Q: The target is a 4-oxalocrotonate tautomerase-like domain-containing protein from Pseudomonadota, and the binder is an antibody Fv.

Target sequence: MPIINISVTGQPEPELSAKVAAKVSDLTQSHLRKDPSVTAVVVSYVDPRHWFAGGKSLASQQASSFWLDIKVVDGTNTKQELGAYIEAIFASFEDILGTVHPESYVLVHEVPAAAYGYGGKTQEFRYISGRLAVT

Starting design: VH: QITLKESGPTLVKPTQTLTLTCTFSGFSLSAGAKRVSWIRQPPGKALEWLALILYNDKKENNPSLKSRLTVTKDTSKNQVVLTMTNMDPVDTATYYCARSLFENYLHYWGQGTLVTVSS VL: DIQMTQSPSSLSTSVGDRVTITCRASQGISKELAWYQQKPGKAPKLLIYEASNLKSGVASRFSGSGSGTDFTFTISSLQPEDVATYFCQQAKEIPPTFGQGTKLEIK

Where do they meet?

A: At a patch of helices and loops. Binder residues carry H: or L: for the heavy or light chain, target residues have no prefix, and numbering is sequential along each chain.

In CDR-H3, H:R99 forms a salt bridge with E13, while H:F102 rests against E15, L16 and K19. Both H:E103 and L:E50 pair with the positive charge of K19, and several light-chain residues flank E15. CDR-H1 reaches P48, and CDR-H2 reaches T99. All structures and outcomes here are computed predictions, untested by experiment.

Q: What happens with H:Y55N and H:N56T in CDR-H2?

A: The pair is predicted to strengthen binding, and this candidate becomes the incumbent, the design that further edits build on. H:Y55 hydrogen-bonds to the T99 backbone, whereas the smaller asparagine only grazes S64. Next door, threonine turns a marginal contact with T99 into real packing. Its branched side chain may suit that loop, though the two edits cannot be credited separately.

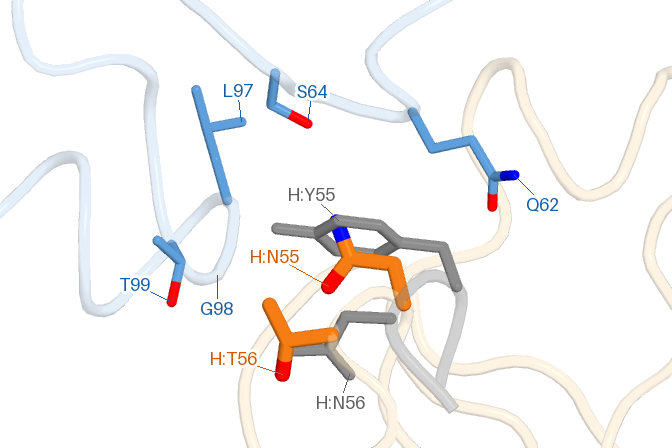
H:Y55N and H:N56T near target Q62, S64 and T99, with old side chains gray, new ones orange and target residues blue. These views use one predicted model apiece and draw its polar contacts as dashes; a bond that most other predictions lack is treated as absent in the text.

Q: How about H:K34Y in CDR-H1 with H:Y105I in CDR-H3?

A: Predicted binding is essentially unchanged, so the incumbent stays. Tyrosine gives up the contact between H:K34 and L97, and neither side chain at H:105 engages the target consistently. Elsewhere, H:L101 gains packing against L16 and L:S56 hydrogen-bonds to E15, which may offset the loss.

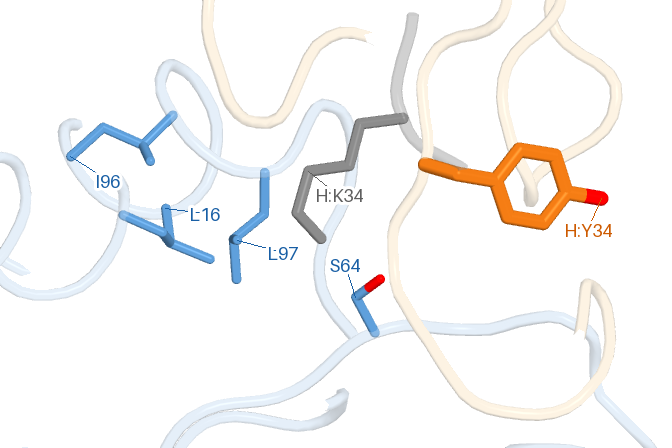
H:K34Y with target L16, S64, I96 and L97.

Q: And H:N55Y together with H:F102Q in CDR-H3?

A: That candidate is expected to reduce affinity sharply. In the incumbent, the H:F102 ring lies against E15, L16, K19 and I96, while H:N55 hardly meets the target. The variant cannot be placed reliably, so its contacts are unknown. A reasonable inference is that polar glutamine is a poor cover for the hydrophobic L16 and I96.

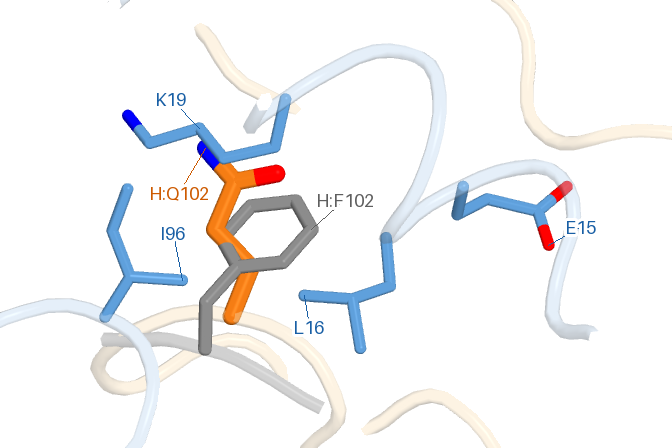
H:F102Q, overlaid on the incumbent's pose, with target E15, L16, K19 and I96.

Q: What of H:S30T in CDR-H1 and L:Y49F in the light-chain framework?

A: Together they underperform in silico. Threonine brushes Q62 and A63, where serine has no stable contact. Phenylalanine lacks tyrosine's hydroxyl but keeps its packing against E15. H:T56 loses its contact with T99, which may contribute, but the edited positions themselves offer little explanation.

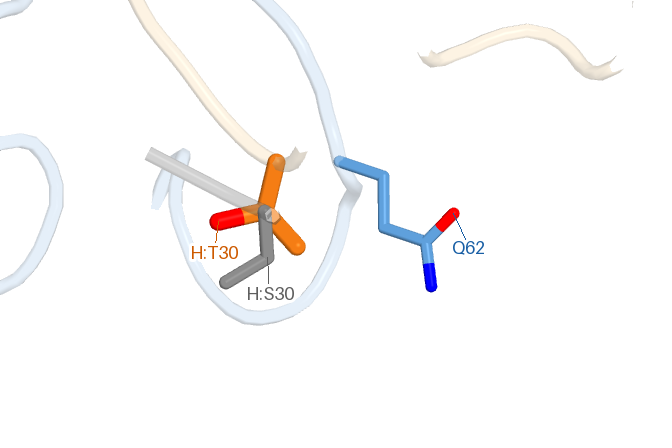
H:S30T beside target Q62.

Q: Suppose H:K34Y is combined with H:N55Y?

A: The candidate comes out about level in silico and is not adopted. H:Y34 trades the L97 contact for a light touch on G10 and Q11, while H:Y55 settles against Q62 and A63. H:L54 gains G98, and L:S56 meets E15 as L:Y49 leaves it. Tyrosine therefore seems tolerable at H:55, which casts more suspicion on H:F102Q for the earlier drop.

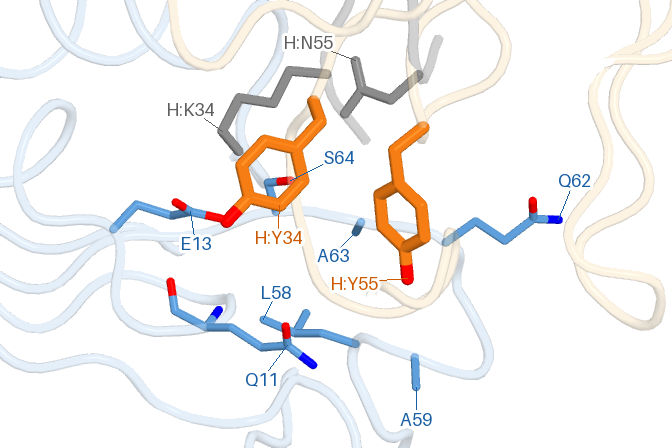
H:N55Y and H:K34Y with target residues including Q11, Q62, A63 and S64.

Q: What do H:A31D and H:K34Y in CDR-H1 do alongside H:F102I?

A: They are predicted to weaken binding. H:A31 sits against P48, whereas aspartate forms a salt bridge with R49 but also approaches the negatively charged D47. H:Y34 again loses L97. Isoleucine at H:102 keeps E15, L16 and K19 but misses I96, although H:E103 gains a backbone hydrogen bond there. Charge repulsion and reduced hydrophobic coverage are both plausible costs.

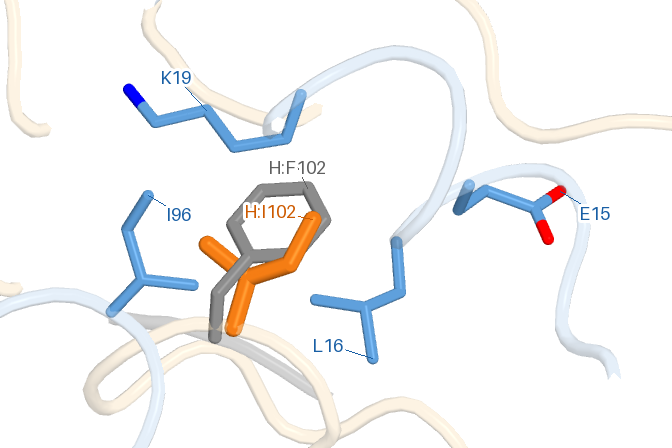
H:F102I with target E15, L16, K19 and I96.

Q: How does a candidate with H:N55R, H:E103M and L:Y49K fare?

A: It underperforms heavily in silico and has no dependable modelled placement. H:E103 lies near the like-charged D95, but it also makes a salt bridge with K19 that methionine cannot supply. Lysine removes the aromatic ring lying against E15, and arginine adds bulk and charge where asparagine skims S64. Losing the bridge may matter, but any of these edits could contribute.

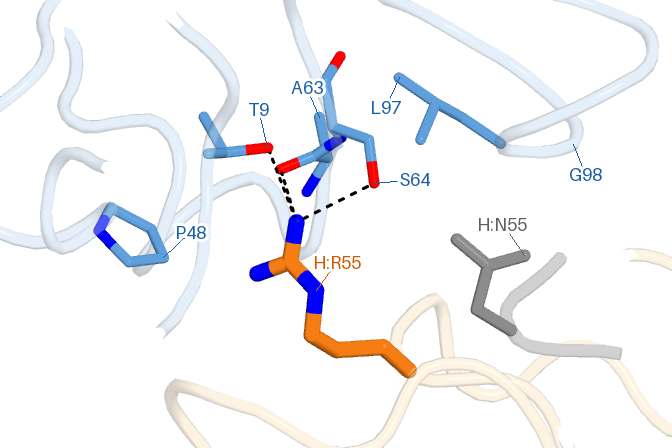
H:N55R with target residues including A63, S64, L97 and G98.

Q: What about H:L101I in CDR-H3 and L:K55R in CDR-L2?

A: This pair is expected to enhance affinity greatly, and both edits enter the incumbent. Leucine at H:101 contacts E13, whereas isoleucine, branching closer to the backbone, lies against E15 and L16. Arginine preserves lysine's packing against E15 and adds a salt bridge through its broad guanidinium group.

Around them, H:A31 gains Q11, and H:E103 gains packing and a backbone hydrogen bond with I96. H:F102 and L:Y49 leave E15, and H:Y108 loses its hydrogen bond to E13. The new hydrophobic fit and charge pairing plausibly outweigh those losses, though each edit's share is unknown.

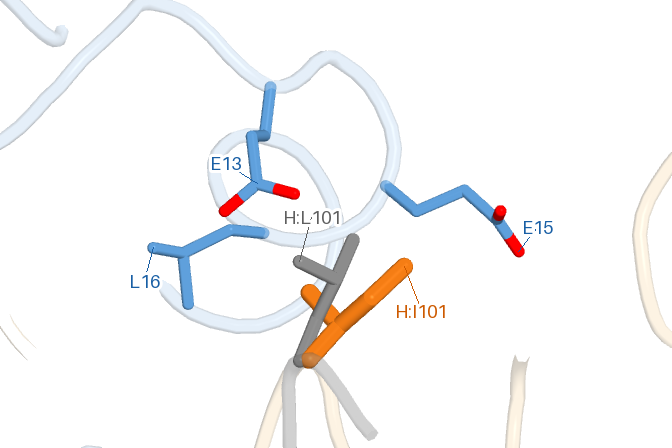
H:L101I with target E13, E15 and L16.

Q: What follows from H:R99I in CDR-H3 with L:E50K in CDR-L2?

A: A large predicted weakening of binding. The incumbent has salt bridges from H:R99 to E13 and from L:E50 to K19. Isoleucine removes the first charge, and lysine reverses the second, potentially repelling K19. No trustworthy complex emerges, so this explanation rests on the old contacts alone.

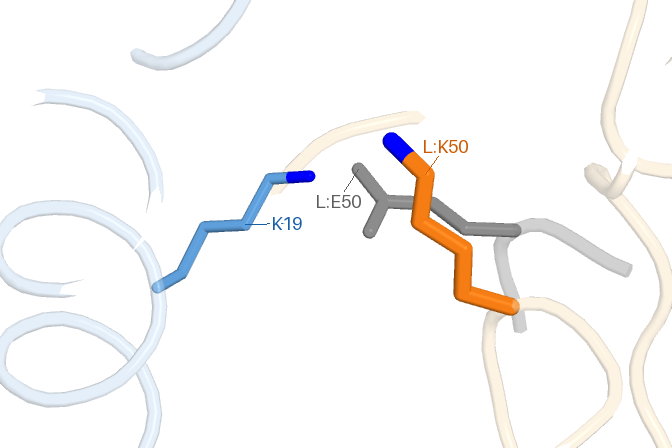
L:E50K beside target K19.

Q: And H:S30F, H:N55Y and H:F102N together?

A: They are expected to reduce affinity severely, and the binding geometry is left uncertain. In this incumbent, H:S30 just reaches P48, H:N55 hydrogen-bonds to S64, and H:F102 covers L16, K19 and I96. As with glutamine, a polar amide at H:102 probably serves that surface poorly, although the two added rings could also interfere.

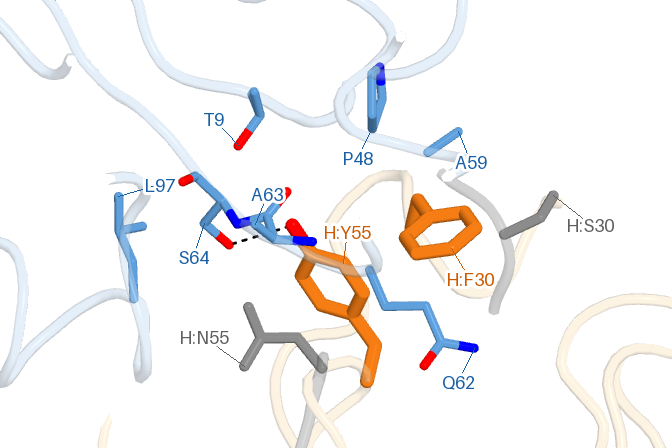
H:N55Y and H:S30F with target residues including P48, Q62, A63 and S64.

Q: How do H:G32L in CDR-H1 and H:I101R compare with the incumbent?

A: They underperform by a wide margin in silico, with no reliable structure to inspect. H:G32 sits at the edge of contact with G10, where leucine might crowd the loop or restrict its backbone. Arginine puts a long, charged side chain where isoleucine fits against E15 and L16. Attraction to E15 may not make up for disturbing that fit.

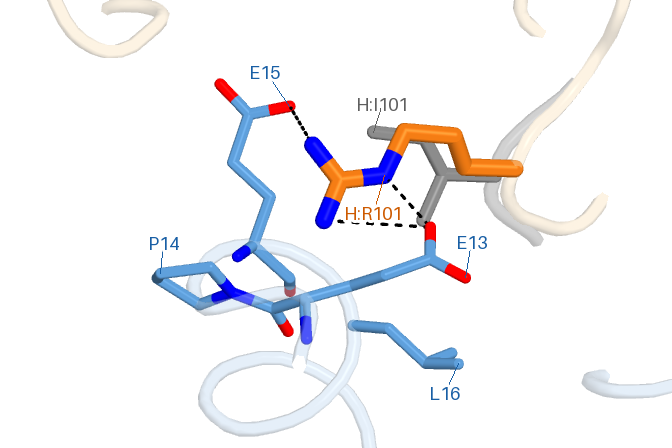
H:I101R with target E13, P14, E15 and L16.

Q: What is the effect of H:F102W with L:R55N?

A: Binding is predicted to weaken greatly. The candidate's placement is unresolved, so the reasons are inferred. Tryptophan may be too bulky for the space phenylalanine fills among L16, K19 and I96, and short, neutral asparagine cannot keep arginine's salt bridge with E15.

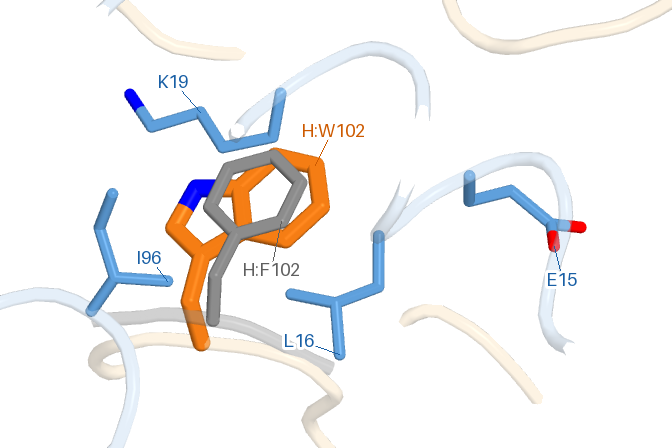
H:F102W with target E15, L16, K19 and I96.

Q: What about H:A31L in CDR-H1, with H:T56Y and H:D57I in CDR-H2?

A: This candidate outperforms in silico and becomes the incumbent. H:A31 has packing and a backbone hydrogen bond with Q11; leucine drops that bond but spans both Q11 and P48. Position H:56 shifts from T99 to Q62, where tyrosine packs and makes a hydrogen bond through its own backbone. H:I57 has no lasting contact, while the aspartate it replaces only skims Q62.

H:N55 also exchanges its S64 hydrogen bond for packing against Q62 and a bond to that residue's backbone, and H:L54 gains G98. Closer engagement of these target loops may explain the gain, which belongs to the three edits jointly.

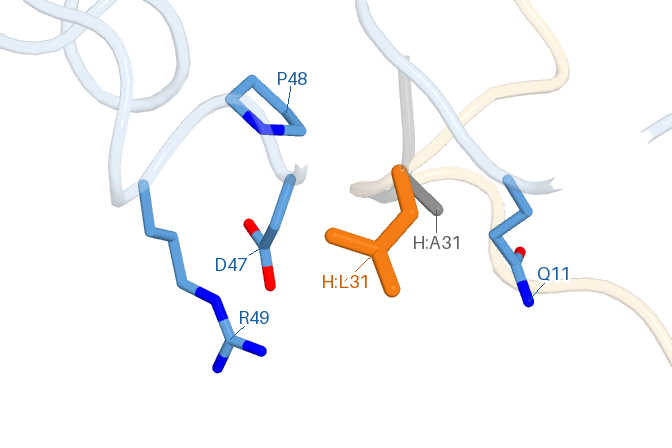
H:A31L with target Q11, D47, P48 and R49.

Q: How do L:R55N and L:S56L, both in CDR-L2, turn out?

A: They are expected to reduce affinity. Asparagine loses the salt bridge and scarcely reaches E15. Leucine adds packing there that serine lacks, and H:F102 and H:Y108 also gain contact with E15, but these apparently cannot replace the charge pair. The drop is smaller than when L:R55N accompanies H:F102W, suggesting that tryptophan has its own cost, although the backgrounds differ.

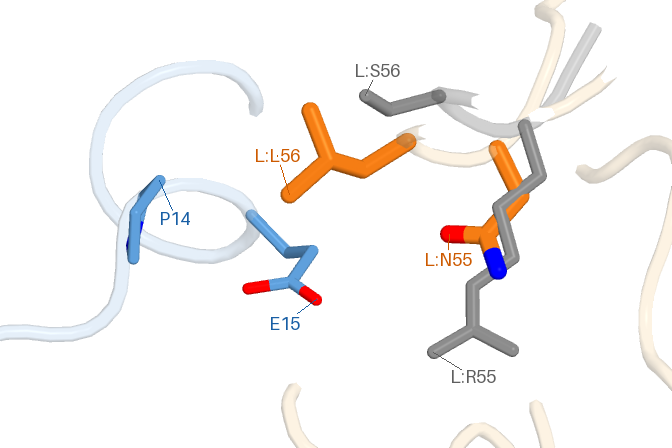
L:R55N and L:S56L with target P14 and E15.

Q: And H:I101H with H:H107N in CDR-H3?

A: The pair is predicted to weaken binding drastically. Histidine at H:101 retains E15 but loses L16, while H:107 only grazes E15 with either side chain. H:F102 also loses I96, and H:E103 comes close to the like-charged D95. H:L31 gains R49 and H:R35 hydrogen-bonds to the I96 backbone, but the loosened hydrophobic center probably matters more.

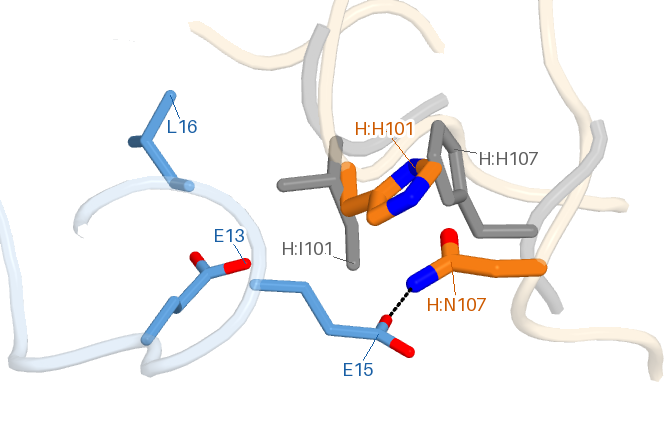
H:I101H and H:H107N with target E13, E15 and L16.

Q: Which design comes out best overall?

A: The incumbent carrying H:A31L, H:Y55N, H:N56Y (by way of threonine), H:D57I, H:L101I and L:K55R. It far outperforms the starting design in silico, and its interface is predicted with confidence.

Final design: VH: QITLKESGPTLVKPTQTLTLTCTFSGFSLSLGAKRVSWIRQPPGKALEWLALILNYIKKENNPSLKSRLTVTKDTSKNQVVLTMTNMDPVDTATYYCARSIFENYLHYWGQGTLVTVSS VL: DIQMTQSPSSLSTSVGDRVTITCRASQGISKELAWYQQKPGKAPKLLIYEASNLRSGVASRFSGSGSGTDFTFTISSLQPEDVATYFCQQAKEIPPTFGQGTKLEIK

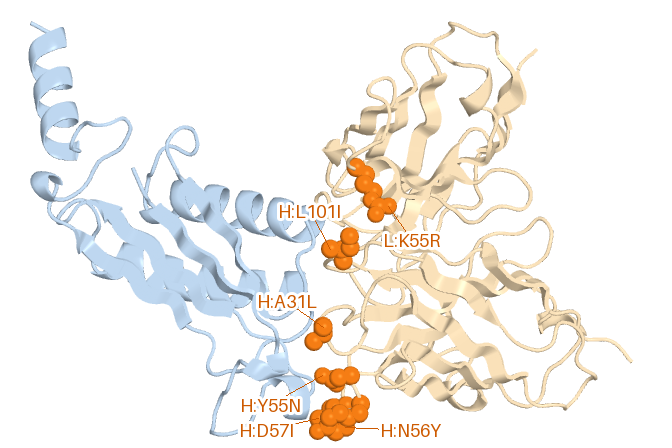
The final complex, with the target pale blue, the binder pale orange and side chains that differ from the start as orange spheres.

Q: What does this target want from a binder?

A: The predictions favor a hydrophobic center bordered by complementary charges. At the center, a branched aliphatic side chain, H:I101, meets E15 and L16, and the phenyl ring of H:F102 covers L16, K19 and I96. Around it, H:R99 and L:R55 pair with E13 and E15, while the acidic H:E103 and L:E50 share K19.

Farther out, the favored design lays the nonpolar H:F27 against Q11 and E13, and H:L31 across Q11 and P48. H:N55 and H:Y56 hold Q62 through packing and hydrogen bonds, with H:L54 and H:K58 against G98 and T99. Positions H:34 and H:105 appear more forgiving.

The predictions disfavor candidates that remove or reverse the paired charges, put polar residues at H:101 or H:102, or change the size of the H:102 side chain. An acid at H:31, near D47, is also suspect. Because every candidate combines edits, these preferences for individual positions remain inferences.